# Side-chain edits to a minibinder against a cyclin-dependent kinase regulatory subunit

Target, the cyclin-dependent kinases regulatory subunit of Caenorhabditis briggsae: MTTGSNDFYYSNKYEDDEYEYRHVHVTKDVAKLIPKNRLMSETEWRSLGIQQSPGWIHYMIHGPERHVLLFRRPLPNAQKTVRGGGGTSAVGVR

Starting minibinder, 87 residues: EEEVVIEVSEVAEGGRSSFVLTLRDPDGDVVLYIFIHQSKNGTISTFIAARLPRSRIRRLVRAAIRRYRRRPRLRRALERVYARLLQ

Computed backbone of the complex, before any changes:
Amino acid sequence: MTTGSNDFYYSNKYEDDEYEYRHVHVTKDVAKLIPKNRLMSETEWRSLGIQQSPGWIHYMIHGPERHVLLFRRPLPNAQKTVRGGGGTSAVGVR
Amino acid sequence: EEEVVIEVSEVAEGGRSSFVLTLRDPDGDVVLYIFIHQSKNGTISTFIAARLPRSRIRRLVRAAIRRYRRRPRLRRALERVYARLLQ
Repeated sequence: MTTGSNDFYYSNKYEDDEYEYRHVHVTKDVAKLIPKNRLMSETEWRSLGIQQSPGWIHYMIHGPERHVLLFRRPLPNAQKTVRGGGGTSAVGVR
Repeated sequence: EEEVVIEVSEVAEGGRSSFVLTLRDPDGDVVLYIFIHQSKNGTISTFIAARLPRSRIRRLVRAAIRRYRRRPRLRRALERVYARLLQ
């Protein structure tokens, strides 16, 4: 009844200078629930039964293999930021 | 010659590019995934998922290079993948 997370494959992580990446293969039945032409929010992909730490972003769709979900997450030091050290409020202004 | 179906997806944003390639055998099974990310400064990071010998992966990547010879950014990235497979 609930999602079959034991049937999902979670890839090892790899990274570039800004992000870490991983992909998750869901089952074919779960893949039918994936929106065709838009990226999913965290709430949405968790509802499919994907279990991973917070902060992962569904960033890309590979249409030929819809069951392969593509995730990335910013690396801790990737943000350009002047965190309090001499930074002006202009960096934090919305 | 190996017959594979090669499909590619690309996202480009903010000076970054990501490519995902799947190479599928004639039975429809994916035998090779290639994930490629190019950063703003041109650095390329790649990840390969396959259950194949390294020599066969090299041949498949070379086939992809030939297939996409007229897409310079993708071809250059695939050439980097190929070079890493020689080591």

In the starting model, four binder strands lay against the target's sheet and adjoining loops. In the middle, binder V20, F35 and F47 covered a largely aromatic and nonpolar surface that included target Y14, H23, M60, H62 and L70. The target's acidic D16, D17 and E18 lined one side, near R72, and its loop bearing P64 and E65 lined the other.

All structures and outcomes were obtained by computation, and none was measured experimentally. Each step edited the best design so far, called the parent.

## 1. F19Y

In this model, F19Y appeared to leave the binder no better or worse at binding the target. On the second strand, F19 only grazed target M60, and tyrosine did the same, so the added hydroxyl probably had little to engage. Small adjustments elsewhere included a hydrogen bond from binder Y33 to target E65. The starting design remained the parent.

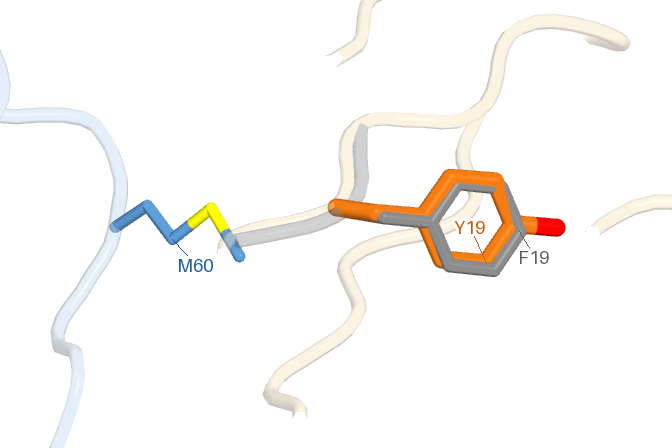
F19Y beside target M60, with the old side chain in gray, the new one in orange and the target in blue. Only one of the repeated predictions is pictured each time, with dashes for its possible hydrogen bonds; the description keeps to bonds found in a majority of the models.

## 2. T22N

According to the prediction, the T22N variant bound the target about as well as the parent. Binder T22, on the second strand, hydrogen-bonded to target H62 and rested against E65. Asparagine kept the hydrogen bond but gave up the E65 contact, while binder Y33 gained a hydrogen bond to that glutamate. Either polar side chain seemed able to satisfy the histidine. The edit was not kept.

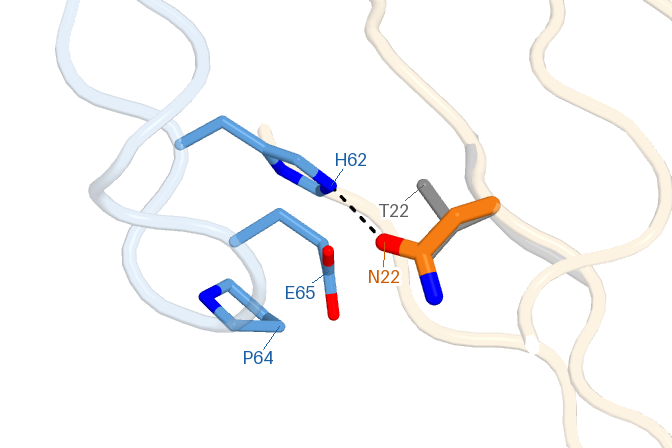
T22N with target H62, P64 and E65.

## 3. S18F+F35K

Taken together, S18F+F35K appeared to disfavor predicted binding strongly. In the parent, binder S18 only brushed target Y59 and M60, whereas F35, on the third strand, lay against target H23 and L70. The variant could not be placed reliably on the target, so its contacts were unknown. Burying a lysine charge in place of an aromatic ring could be costly, and a ring at position 18 could crowd the interface, but the two effects were not separated. Both edits were discarded.

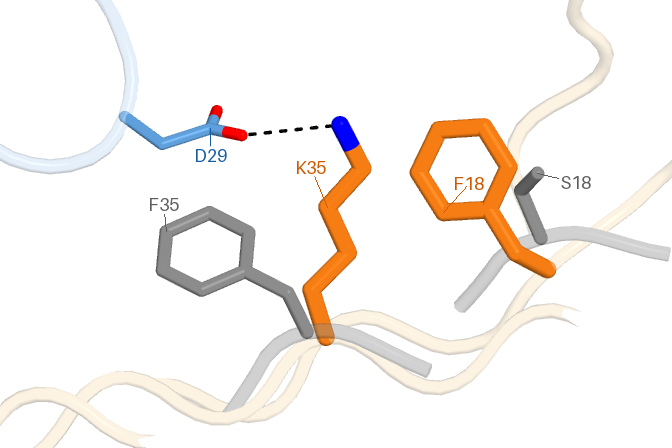
S18F+F35K with target D29, the old binder superimposed on the new pose.

## 4. V20G+T22S

In the model, V20G+T22S left the binder far worse at binding the target. Binder V20 had nestled among target M60, H62 and L70, beside the hydrogen bond from binder T22 to target H62. No dependable bound arrangement emerged for the variant. Glycine removes the nonpolar side chain, and both edits replace β-branched residues that favor strands, so packing and strand stability may each have suffered. The parent was unchanged.

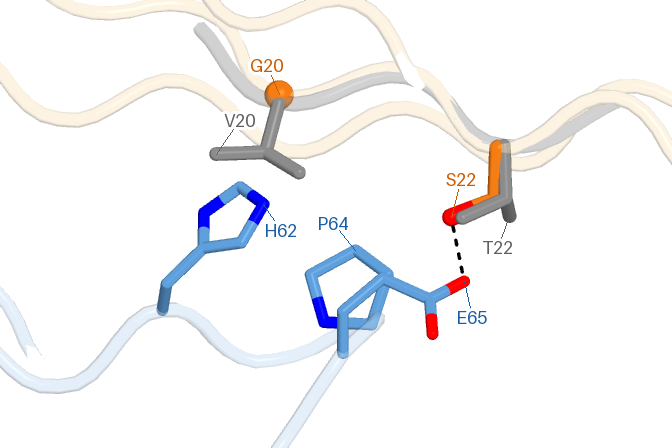
V20G+T22S with target H62, P64 and E65, the old binder superimposed on the new pose.

## 5. T22S+N41K

The T22S+N41K variant was predicted to bind the target better than the parent. Binder S22 preserved the hydrogen bond to target H62 and the contact with E65, against which binder Y33 now also settled. In a binder loop, K41 only skimmed target D17, as asparagine had.

A positive charge near the acidic loop may have helped, but the contacts did not clearly explain the gain, and neither edit was tested alone. Serine was evidently tolerable here, which cast suspicion on the glycine in step 4. This variant became the parent.

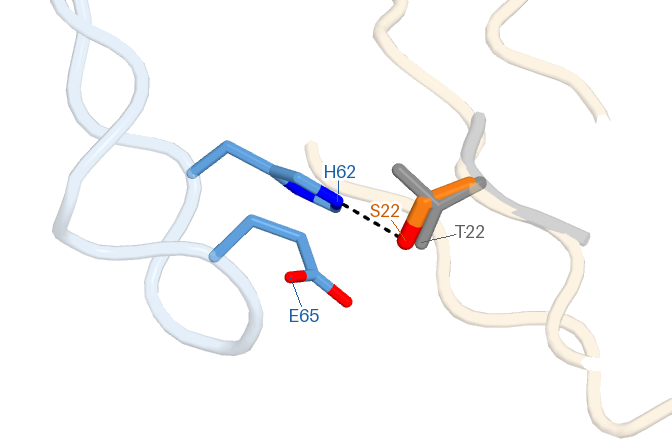
T22S with target H62 and E65.

## 6. R16K

Taken on its own, R16K appeared binding-neutral in the model. Binder R16, on the second strand, formed salt bridges with target D16 and E18, touched Y19 and hydrogen-bonded to Y21, but sat near the positive R72. Lysine kept the D16, Y19 and Y21 interactions while losing the E18 bridge and the proximity to R72. A lost attraction and a relieved repulsion may have roughly cancelled. Arginine was retained.

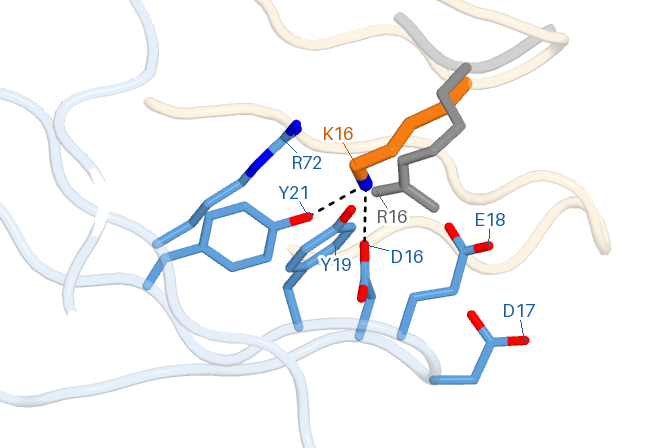
R16K with target D16, D17, E18, Y19, Y21 and R72.

## 7. V11K

In this model, V11K appeared to leave the binder slightly better at binding the target. Binder V11, on the first strand, had leaned on target M60. Lysine maintained that contact and added a hydrogen bond to the backbone of target Y59. Its long hydrocarbon stem and polar tip plausibly suited this combination, although the charge came close to target R72 and may have limited the benefit. The edit was carried forward.

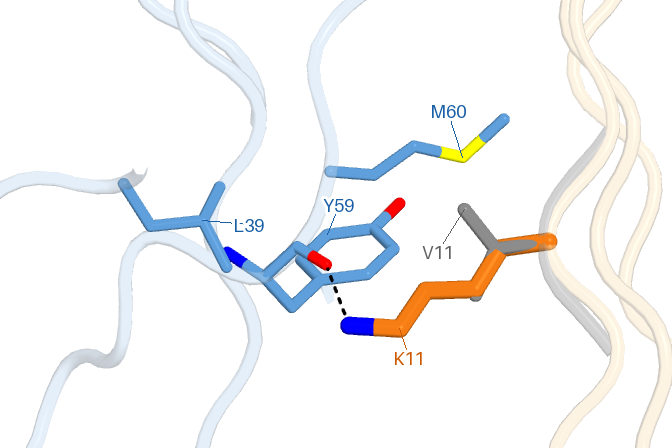
V11K with target L39, Y59 and M60.

## 8. Y33R

According to the prediction, the Y33R variant bound the target better than the parent. Binder Y33, on the third strand, had lain against target H25, E65 and V68, and arginine exchanged that packing for a salt bridge with E65. Binder R24 lost its own bridge to this glutamate, binder S22 gained a hydrogen bond to it, and binder F35 now reached target V68.

The gain may have reflected better pairing around the acidic side chain, with F35 taking over part of the nonpolar surface vacated by tyrosine. Y33R joined the parent.

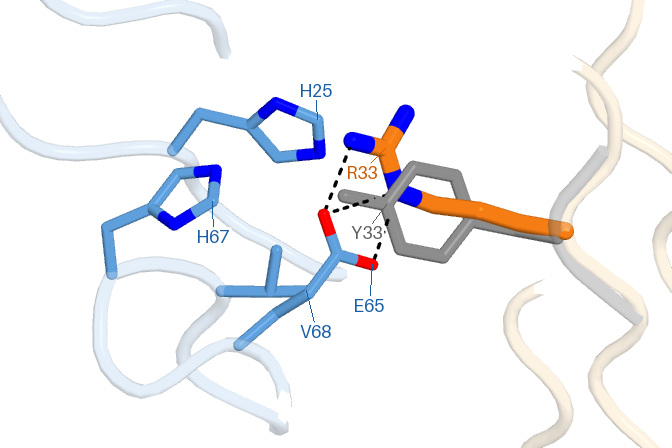
Y33R with target H25, E65, H67 and V68.

## 9. H37Q

By itself, H37Q appeared to disfavor modelled binding severely. Binder H37, on the third strand, hydrogen-bonded to target Y14 and fitted among the rings of Y14, Y21 and Y59. The glutamine variant yielded no trustworthy placement. Glutamine can form hydrogen bonds but is more flexible and has no ring, suggesting that polarity alone did not satisfy this tyrosine cluster. The edit was dropped.

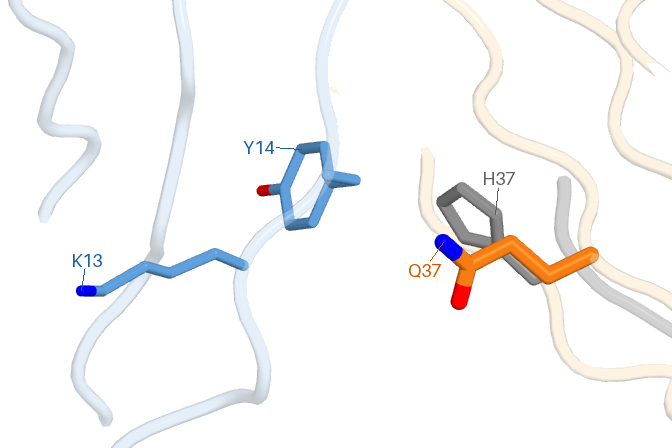
H37Q with target K13 and Y14, the old binder superimposed on the new pose.

## 10. I44T

In the model, I44T left the binder about equally able to bind the target. Position 44 lay on the binder's fourth strand, where neither isoleucine nor threonine made a persistent target contact. That probably explained why the change in polarity mattered so little. The parent kept I44.

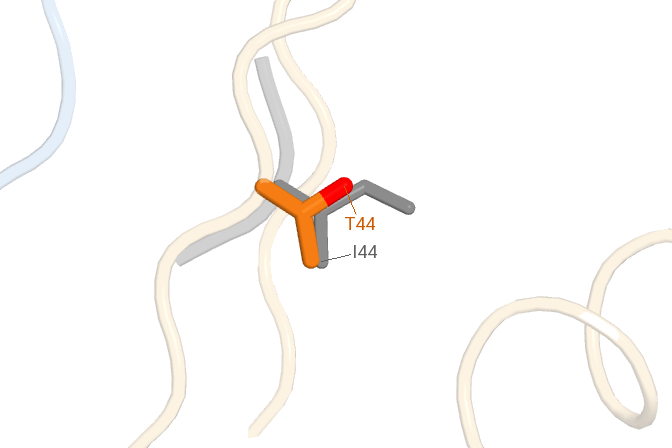
I44T, with no target residue near enough to be drawn.

## 11. K11T+V20A

The K11T+V20A variant was predicted to bind the target worse than the parent. Binder T11 still touched target M60 and avoided the charge conflict with R72, but lacked the hydrogen bond to the Y59 backbone. Binder A20 reached target H62 but no longer M60 or L70. Binder F35 and F47 also parted from target V68 and N12, respectively, although binder S9 gained a hydrogen bond to the backbone of target G63.

The shorter side chains appeared to loosen the interface, but the loss could not be assigned to either edit. Neither was kept.

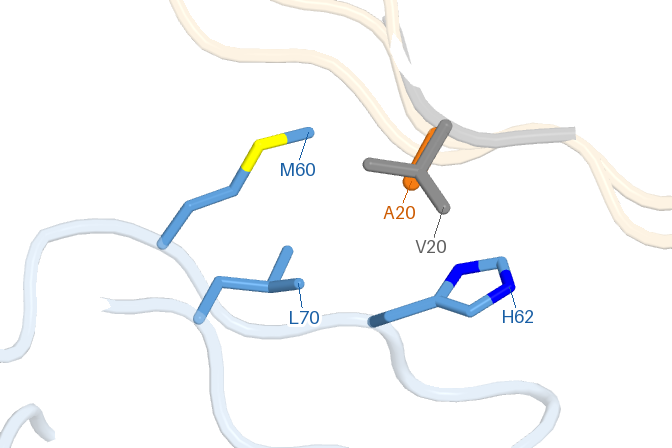
V20A with target M60, H62 and L70.

## 12. H37I

Taken on its own, H37I appeared to disfavor binding in the prediction. Isoleucine contacted target Y14, D16 and Y21, but lacked histidine's hydrogen bond to Y14 and its contact with Y59. Among several nearby shifts, binder S39 lost a hydrogen bond to target D17. Together with step 9, this suggested that the site preferred a flat ring and a polar group combined, as neither an amide nor an aliphatic side chain could stand in. H37 was retained.

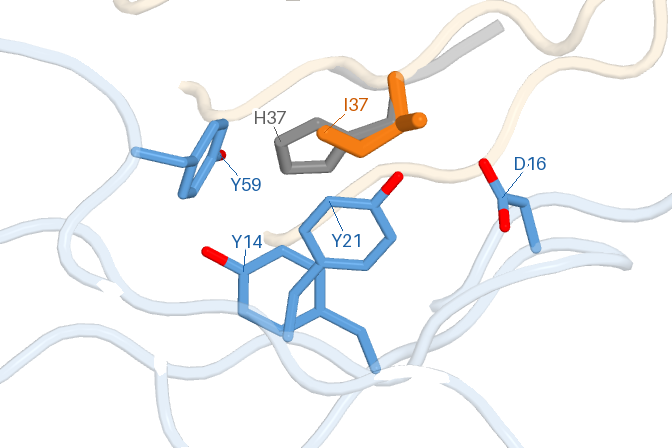
H37I with target Y14, D16, Y21 and Y59.

## 13. E13F

In this model, E13F appeared to leave the binder worse at binding the target. Binder E13, on the first strand, had formed a salt bridge with target R72. Phenylalanine instead lay against target Y59 and R72, and binder R16 lost its bridges to target D16 and E18. The new packing apparently did not repay the lost charge pairs. Glutamate may also have helped binder K11 and R16 tolerate the nearby target arginine. The edit was rejected.

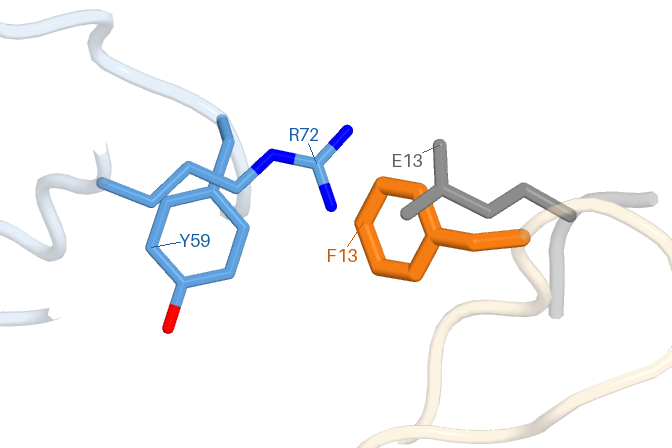
E13F with target Y59 and R72.

## 14. K11R+I57T

According to the prediction, the K11R+I57T variant bound the target much as the parent did. Binder R11 reproduced lysine's hydrogen bond to the target Y59 backbone, its contact with M60 and its closeness to R72. Position 57, in the binder's first helix, had no lasting target contact before or after. Binder S45 and T46 picked up contacts with G87 and S89 in the target's glycine-rich tail, without evident benefit. The parent stood.

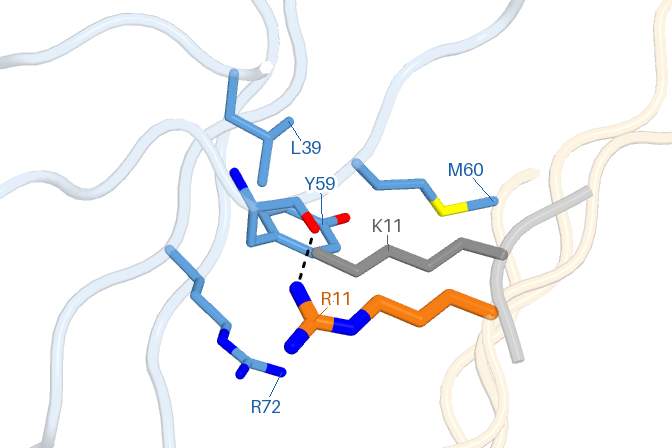
K11R with target L39, Y59, M60 and R72.

## 15. K41Q

Alone, K41Q appeared neutral for computed binding. The binder's loop lysine had only fleeting contact with target D17, and glutamine was similarly marginal against D17 and V82. Elsewhere, binder R33 gained a hydrogen bond to the backbone of target R94. The result argued against an essential role for positive charge at position 41 and left the gain in step 5 unexplained. K41 stayed.

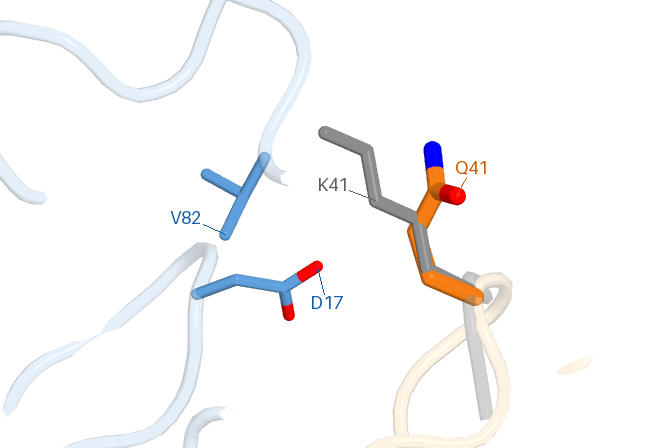
K41Q with target D17 and V82.

## 16. K11R

In this model, K11R left the binder no better or worse at binding the target. Arginine again preserved lysine's interactions, this time also resting against target Y59, and further contacts appeared between the binder and the target's tail. As in step 14, the two long, basic side chains seemed interchangeable here. The edit was not adopted.

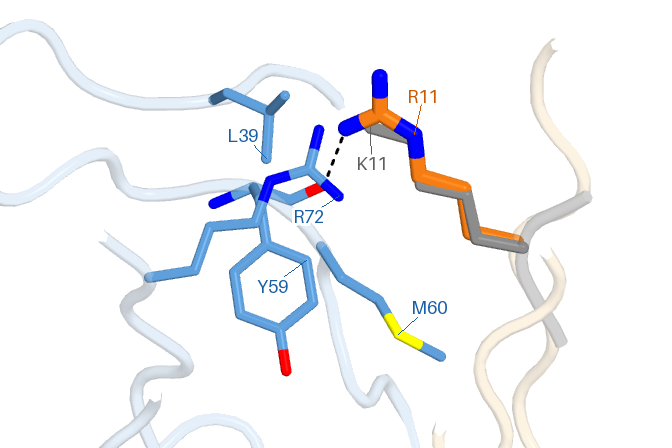
K11R with target L39, Y59, M60 and R72, the old binder superimposed on the new pose.

## The resulting design and the target's preferences

The best design, reached in step 8, carried V11K+T22S+Y33R+N41K. It was predicted to bind far better than the starting design, with a confidently modelled interface.

Final sequence: EEEVVIEVSEKAEGGRSSFVLSLRDPDGDVVLRIFIHQSKKGTISTFIAARLPRSRIRRLVRAAIRRYRRRPRLRRALERVYARLLQ

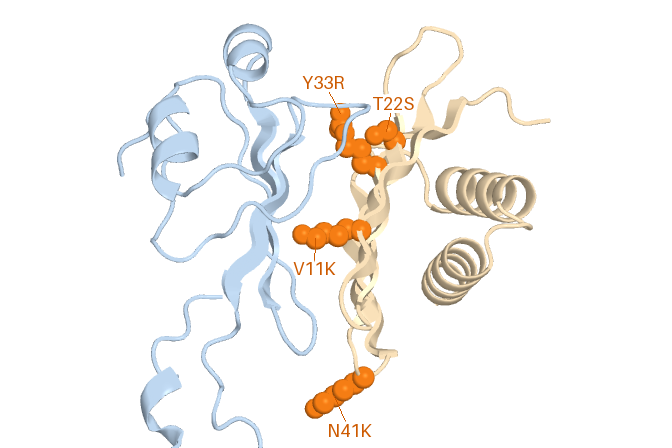
The whole final complex, with the target in pale blue, the binder in pale orange and the side chains that differ from the start as orange spheres.

The predictions favored a nonpolar center, with binder V20 against target M60, H62 and L70, and binder F35 against target H23, V68 and L70. Variants that shrank the first or charged the second fared worse, although each carried another edit. Binder F47 extended this surface but was never varied. At binder position 37, histidine suited the target's tyrosine cluster better than glutamine or isoleucine.

Around that center, the predictions favored matched charges: binder R33 for target E65, binder E13 for target R72, and arginine or lysine at binder position 16 for the acidic loop. A long, basic side chain at binder position 11 gave a slight advantage, and a small hydrogen-bonding residue at 22 suited target H62. The single edits at binder positions 19, 41 and 44 made little difference. The changes to avoid, on these predictions, were hollowing out or charging the center, replacing binder H37, and trading the salt bridge to target R72 for aromatic packing.